Nanobody variants against phenylacetic acid degradation protein

The target was a bacterial phenylacetic acid degradation protein: MDGSGFFAKIVRGELPQAPIATLLGWKFVDFDAEQQVIKVEMQARPEFLNPAGLIHGGMLAAMLDETLSPALAATLGPGEFAPTLEIKVNFVSPAKVGRIFGTGRIVSRGRSICFLEGQLHDEQATLLATGSATSKIGRSR

The starting nanobody was: QLQLVESGGGLVQAGGSMRLSCAASRNINSDIMGWHRQAPGKQRELVAKIIYDNTNYADSVKGRFTISRDNTKNTVYLQMNSLKVEDTAVYYCAAQPFLGPDLYWGQGTQVTVSS

Modelled complex:
């Protein structure tokens, strides 16, 4: 992980995390630089329930975006940013209130286009969702 | 490709303790790791699994068995305490990569608990 990037500063507590991360109960667990895999933990809250008492698919998609984007962010240097252009999610198993584990990786990184993939699991290691995303790396100059 | 090699099995008296080890051929930080067992004449059953630092156990072993891992050694452990004759089985290490459909198995190690 690049120690001078904004993501490393958030993980070390030197910068505040985004309000969406607070809403999702997001916390950094680990980044494996060799495999380019990030692990994060989040909380599926009662406020995310649909009328059937299951976690809303849109909230699972948000959790995946907050899993995949940090995988790329952990590799960004000063002045770089990488907005998400597309995210696709397959909802595999119903999700309930509780802890959610997000694992994501960089599949391929070109000069400006990056492909990512990842998964969400619950506390019983049940696969809840799979996702893929495309991000564009930009520079502030 | 992932290879898993179990060790630490053998003969132990009821009430005793034993620790199984599972050495992996690669970094397993991102994998869901587990221990399964198969007693004579029975189907293979989940004993314990670990995702990140979160552990799950079969009801029959809760409070007696502990799964753990040492990522610096690419090794998973099963600490078995207060062993019962019913714990006699072949114990298998299993890995489920977070990507891909395959579950990887070790060859197993025999645990025999005598009364």
């Amino acid at each position: 992980m690049d120690g001078s990037g904004f993501f490393a500063k958030i993980v070390r507590g030197e910068l505040p995390q985004a309000p969406i991360a607070t809403l999702l109960g997001w916390k950094f667990v680990d980044f494996d630089a060799e495999q380019q895999v990030i692990k994060v933990e989040m909380q599926a809250r009662p406020e995310f329930l649909n009328p059937a008492g299951l976690i809303h698919g849109g909230m699972l998609a948000a959790m995946l975006d907050e899993t995949l984007s940090p995988a790329l962010a952990a590799t960004l240097g000063p002045g770089e940013f990488a907005p998400t252009l597309e995210i696709k999610v397959n909802f595999v198993s119903p999700a309930k209130v509780g802890r959610i584990f997000g694992t994501g990786r960089i599949v391929s990184r070109g000069r400006s286009i990056c492909f990512l993939e990842g998964q969400l699991h619950d506390e019983q290691a049940t696969l809840l969702a799979t996702g893929s995303a495309t991000s564009k790396i930009g520079r502030s100059r | 490709q992932l290879q898993l090699v179990e060790s630490g099995g053998g003969l132990v008296q009821a009430g005793g303790s034993m620790r199984l080890s599972c050495a992996a051929s690669r970094n397993i930080n991102s994998d869901i790791m587990g221990w399964h067992r198969q007693a004579p004449g029975k189907q293979r059953e989940l004993v314990a699994k670990i995702i990140y630092d979160n552990t799950n156990y079969a009801d029959s072993v809760k409070g007696r068995f502990t799964i753990s891992r040492d990522n610096t050694k690419n090794t998973v452990y099963l600490q078995m305490n207060s062993l019962k004759v019913e714990d006699t089985a072949v114990y298998y290490c299993a890995a489920q990569p977070f990507l891909g459909p395959d579950l990887y198995w070790g060859q197993g190690t025999q645990v025999t608990v005598s009364s």

All structures and binding outcomes described here were predicted by computation, and none was measured.

1. Asn56Tyr, in the binder's CDR2, appeared to compromise predicted binding. Neither the starting design nor the variant could be placed reliably on the target, so no contact explained the result. The starting design remained the parent.

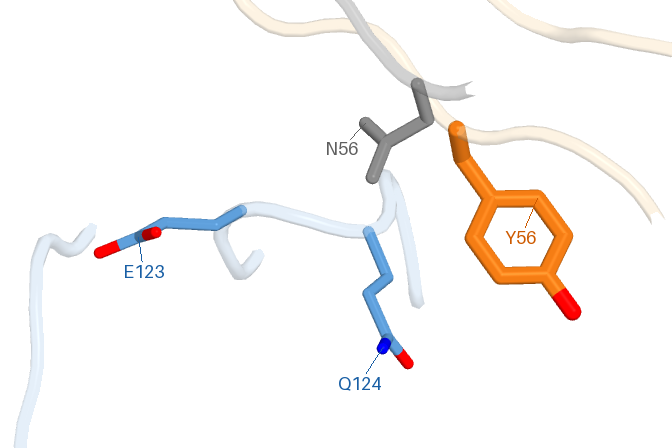
Asn56Tyr near target Glu123 and Gln124, with the old side chain gray, the new one orange and target residues blue. Dashes in these pictures mark polar contacts in a single prediction; the text counts only contacts that most of the models share.

2. The binder with Asn29Ser+Ser30Asp+Asn54Asp was predicted to underperform the parent. These mutations added negative charge to CDR1 and CDR2, but the binding geometry stayed uncertain and their separate effects were unknown.

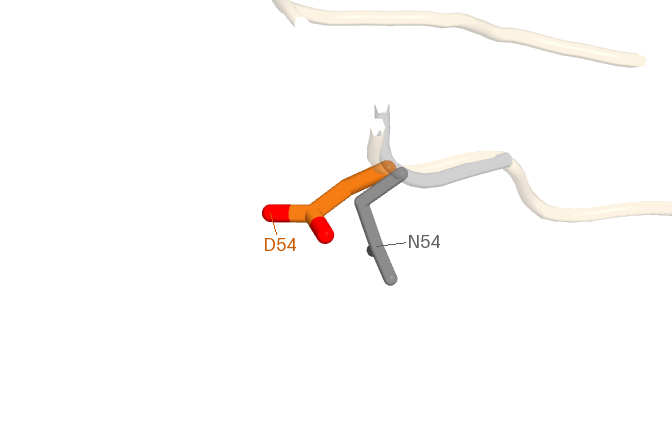
Asn54Asp, with the parent laid onto the variant's pose and no target residue near enough to draw.

3. Following Gly100Ser in CDR3, the modelled complex was more stable, and the variant became the parent. The binder now took a defined position, although its Ser100 made no consistent target contact. Serine is less flexible than glycine and may have helped indirectly by restraining the loop.

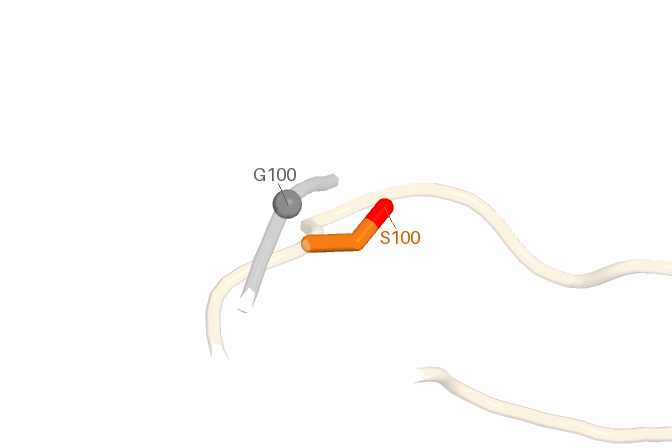
Gly100Ser, with no target residue near enough to draw.

4. Tyr52Ile in CDR2 appeared to weaken computed binding. The tyrosine had rested against target Val29, Lys39 and Phe101 and hydrogen-bonded to Thr103 and the backbone of Val40 and Gly102. Isoleucine reached only target Lys39 and His121, and the binder shifted. Its Asn54 gained packing and a hydrogen bond with target His121, but CDR1 lost contact with that residue and hydrogen bonds to target Asp32 and Gln35. A short, branched side chain probably could not cover the surface the ring had spanned.

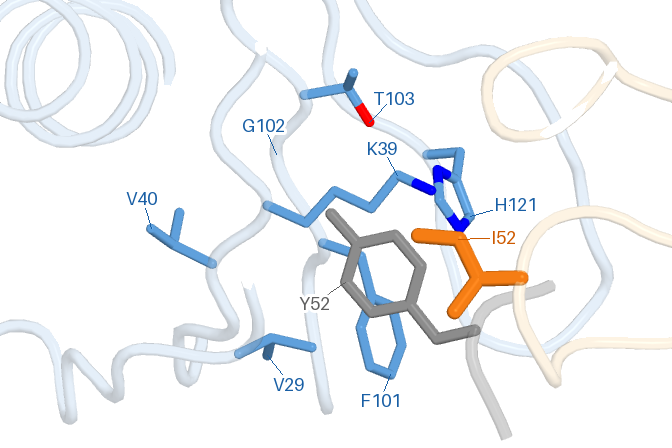
Tyr52Ile with target Val29, Lys39, Phe101, Thr103 and His121.

5. The binder with Asn27Phe+Tyr52Val+Phe98Met fell far below the parent in predicted binding and had no dependable pose. In the parent, Asn27 had hydrogen-bonded to target Asp32, and Phe98 had lain across target Thr103 to Arg105, Gly118 and Gln119. Losing the rings at binder positions 52 and 98 may have mattered, but no single mutation could be blamed.

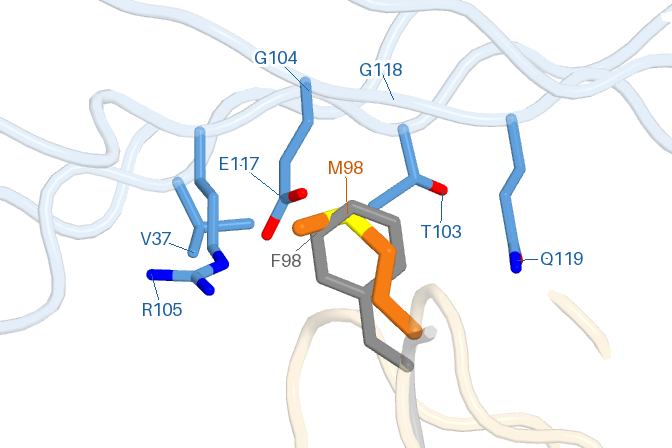
Phe98Met with target Thr103, Gly104, Arg105, Gly118 and Gln119.

6. After Ile32Phe in CDR1, the complex was predicted to be much less stable. Isoleucine had fitted against target His121 and Ala125, whereas the variant found no settled position. The larger ring may have been too bulky for this spot.

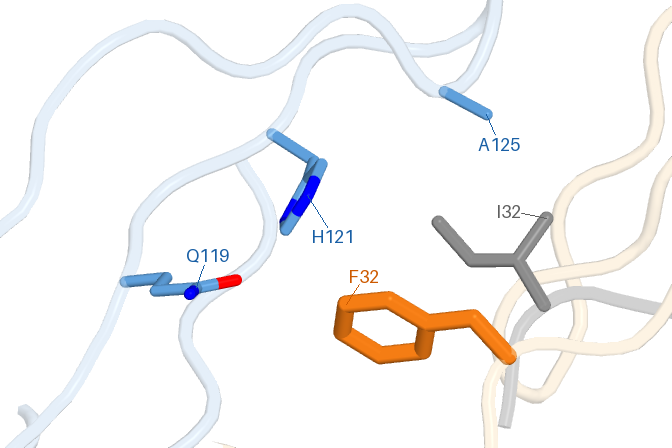
Ile32Phe with target Gln119, His121 and Ala125.

7. Asn29Gln in CDR1 appeared to compromise modelled binding severely. Asparagine had hydrogen-bonded to target Asp32 and, through its own backbone, to target Lys39. The variant's placement was uncertain. Glutamine keeps the amide but adds a methylene, which perhaps put that group out of register.

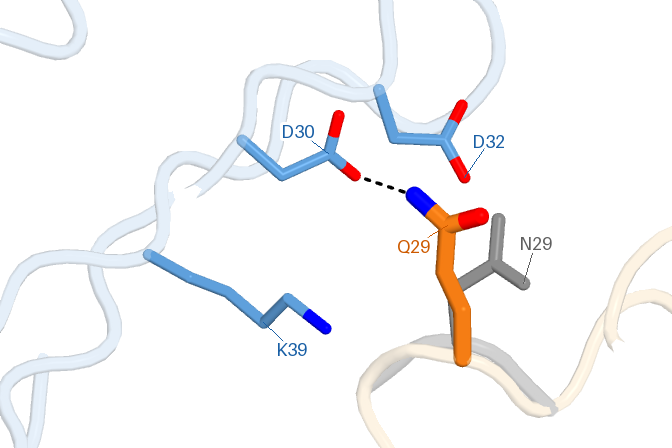
Asn29Gln with target Asp30, Asp32 and Lys39.

8. The binder with Ile32Leu was predicted to underperform the parent by a wide margin. No clear arrangement replaced the packing against target His121 and Ala125. Since leucine matches isoleucine in size and hydrophobicity, the position of the branch seemed to matter.

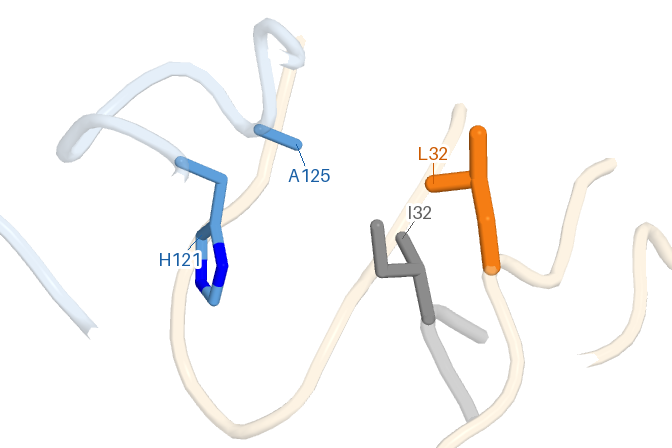
Ile32Leu with target His121 and Ala125.

9. Following Asn27His+Asn54Gln+Leu99His, the computed complex was far less stable and its geometry unresolved. Binder Asn27 had hydrogen-bonded to target Asp32, and binder Asn54 to target Arg99 and the Glu123 backbone. Leu99 in CDR3 had covered target Arg105 and Glu117 to Gln119. With all three loops altered, the cause could not be isolated.

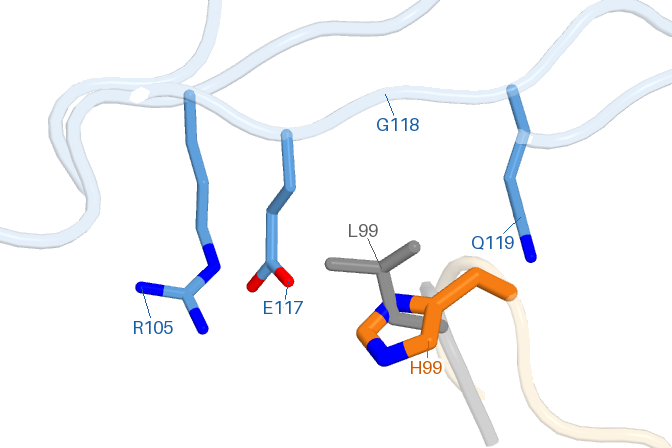
Leu99His, laid onto the parent's pose, with target Arg105, Glu117, Gly118 and Gln119.

10. Leu99Pro appeared to reduce predicted binding sharply, leaving no reliable pose. Besides its side-chain packing, the leucine had formed a backbone hydrogen bond to target Gln119. Proline lacks a backbone NH and restricts the chain, so it may have disturbed both interactions.

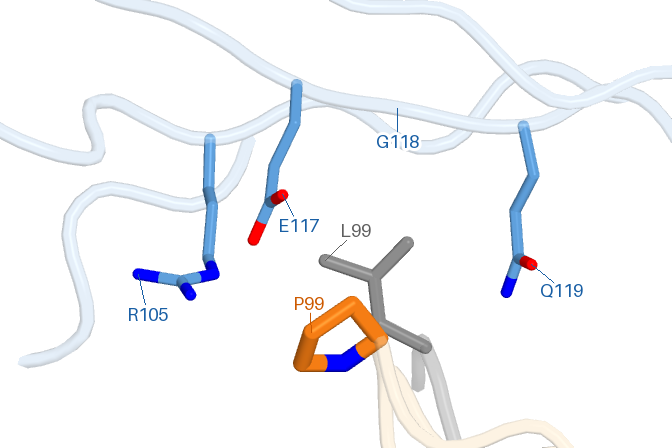
Leu99Pro with target Arg105, Glu117, Gly118 and Gln119.

11. The binder with Ser30Ile+Ile51Leu+Tyr52Phe was predicted to outbind the parent, and replaced it. Binder position 30 traded a hydrogen bond to target Gln35 for packing against target Val37 and Thr103. Leu51 kept the same target neighbours, Phe101, His121 and Ala125. Phe52 gave up the tyrosine's hydrogen bonds and lay against target Lys39, Glu41 and Phe101, while binder Phe98 lost touch with target Gly104. Nonpolar packing on the target's strands plausibly outweighed the lost bonds, although the gain belonged to the mutations as a set.

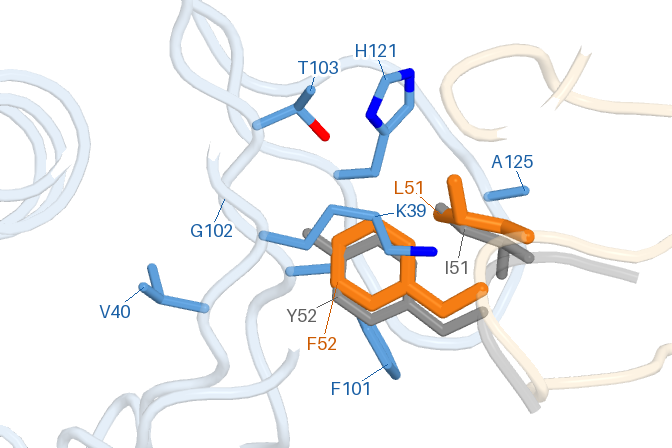
Tyr52Phe and Ile51Leu with target Lys39, Phe101, Thr103, His121 and Ala125.

12. After Asn54Ile, the modelled complex was much less stable. Isoleucine still touched target Phe101 and Glu123 but lacked the asparagine's hydrogen bond to the Glu123 backbone. This target loop apparently needed a polar partner, for which packing was no substitute.

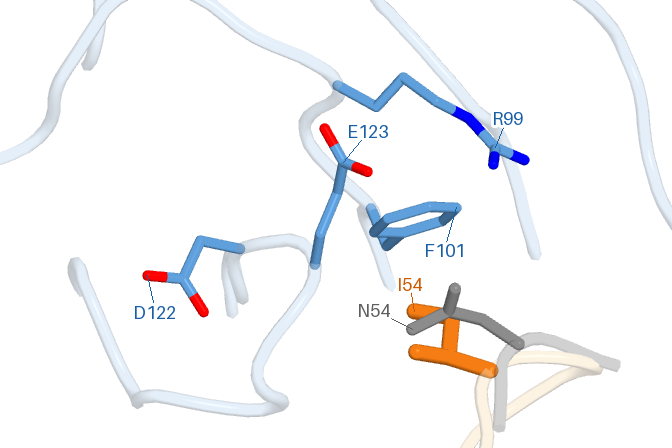
Asn54Ile with target Arg99, Phe101, Asp122 and Glu123.

13. Ile32Asp appeared to damage computed binding badly, and the binder could no longer be placed with confidence. Burying a charge against target His121 and Ala125 would probably be costly. Together with the phenylalanine and leucine results, this suggested a need for isoleucine's particular nonpolar shape.

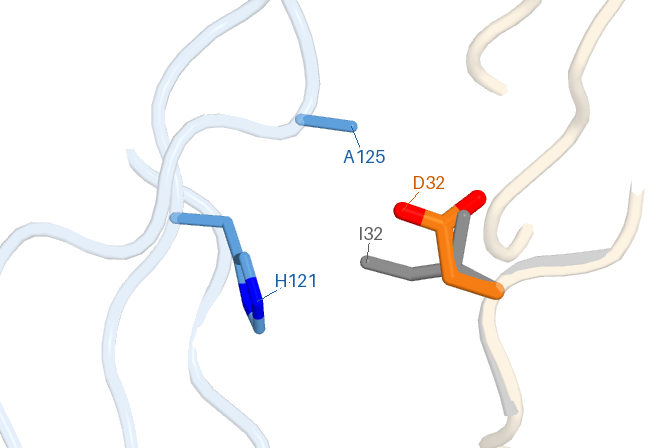
Ile32Asp, laid onto the parent's pose, with target His121 and Ala125.

14. The binder with Phe98Thr roughly matched the parent in predicted binding and was not carried forward. Threonine kept contact with target Thr103 and reached His121, but left Arg105, Gly118 and Gln119. Binder Leu99 picked up target Arg105 while releasing Thr130, which may have compensated for the missing ring.

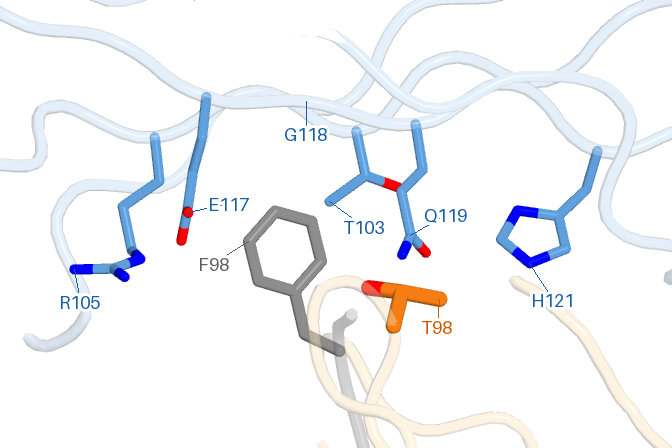
Phe98Thr with target Thr103, Arg105, Gly118, Gln119 and His121.

15. Following Asn56Tyr, the predicted complex was far more stable, and the variant became the parent. Tyrosine lost the asparagine's hydrogen bond to the target's Glu123 backbone but stayed against Gln124, and binder Phe52 gained contact with target Thr103. The broad ring may have covered the target loop better. The same mutation had been unfavorable in trial 1, so its benefit probably depended on a binder already seated by the intervening changes.

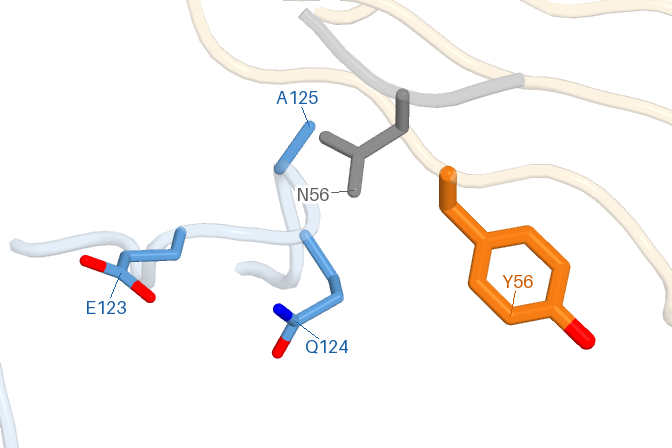
Asn56Tyr with target Glu123, Gln124 and Ala125.

16. Leu99Phe appeared to compromise modelled binding greatly. Leucine had sat against target Glu117 and Gly118, its backbone bonded to Gln119, whereas the variant had no well-defined position. A rigid ring may have prevented this close approach to the target strand.

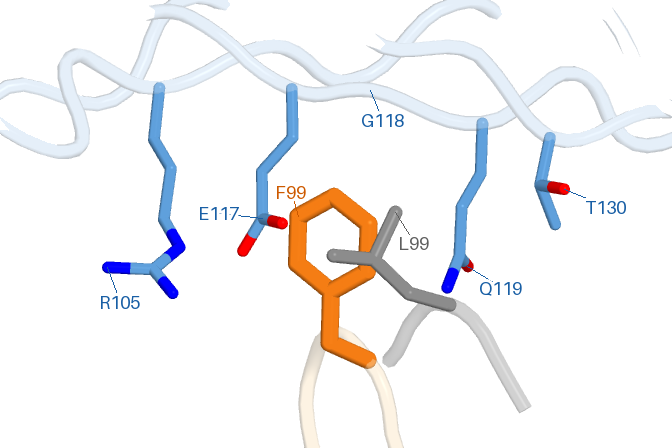
Leu99Phe with target Arg105, Glu117, Gly118, Gln119 and Thr130.

17. The binder with Asn29Arg+Ile32Val+Phe52Ala was predicted to fall far short of the parent, and its placement was unclear. Binder Asn29 had by then only grazed target Gln35, but Ile32 had met target Ala125 and Leu127, and Phe52 had met target Lys39, Thr103 and His121. Shrinking both packing residues was a plausible cause, though the arginine could not be excluded.

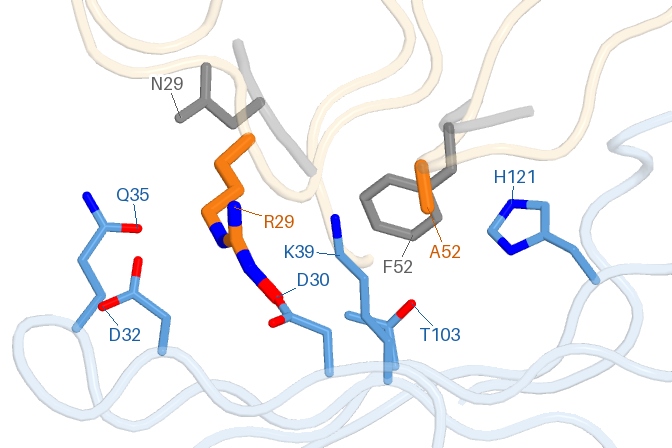
Asn29Arg and Phe52Ala with target Asp30, Asp32, Gln35, Lys39, Thr103 and His121.

The best design came from trial 15 and carried Ser30Ile+Ile51Leu+Tyr52Phe+Asn56Tyr+Gly100Ser. Its interface was modelled with confidence, and its predicted binding was far better than that of the starting design. Its sequence was: QLQLVESGGGLVQAGGSMRLSCAASRNINIDIMGWHRQAPGKQRELVAKILFDNTYYADSVKGRFTISRDNTKNTVYLQMNSLKVEDTAVYYCAAQPFLSPDLYWGQGTQVTVSS

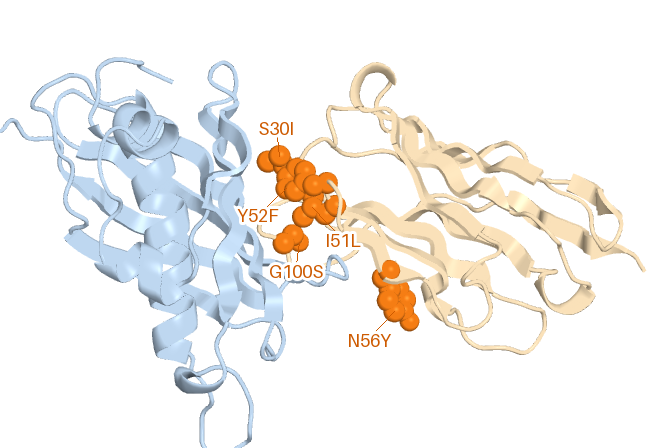
The whole final complex, with the target pale blue, the binder pale orange and side chains that differ from the start as orange spheres.

Against this target, the predictions favored closely fitted nonpolar side chains across the strands and the adjoining loop. In the binder, these were isoleucine at 32 against target Ala125 and Leu127, an aromatic ring at 52 against target Lys39, Thr103 and His121, and leucine at 99 with its backbone bonded to target Gln119. Binder Ile30 and Leu51 packed against target Thr103 and His121 respectively, although neither was tested alone. Binder position 98 accepted either phenylalanine or threonine.

Along the target's loop, the predictions favored a hydrogen-bonding asparagine at binder position 54, finally paired with target His121, and tyrosine at 56 against target Gln124 once the other changes were present. Binder Lys49 hydrogen-bonded to target Thr126 and binder Gln96 touched target Leu127, but neither was varied. Serine was preferred to glycine at binder position 100 despite making no lasting contact.

The predictions disfavored reshaping or charging binder position 32, removing the ring at 52, placing isoleucine at 54, and putting proline or phenylalanine at 99. Even conservative exchanges such as Ile32Leu and Asn29Gln carried large predicted costs.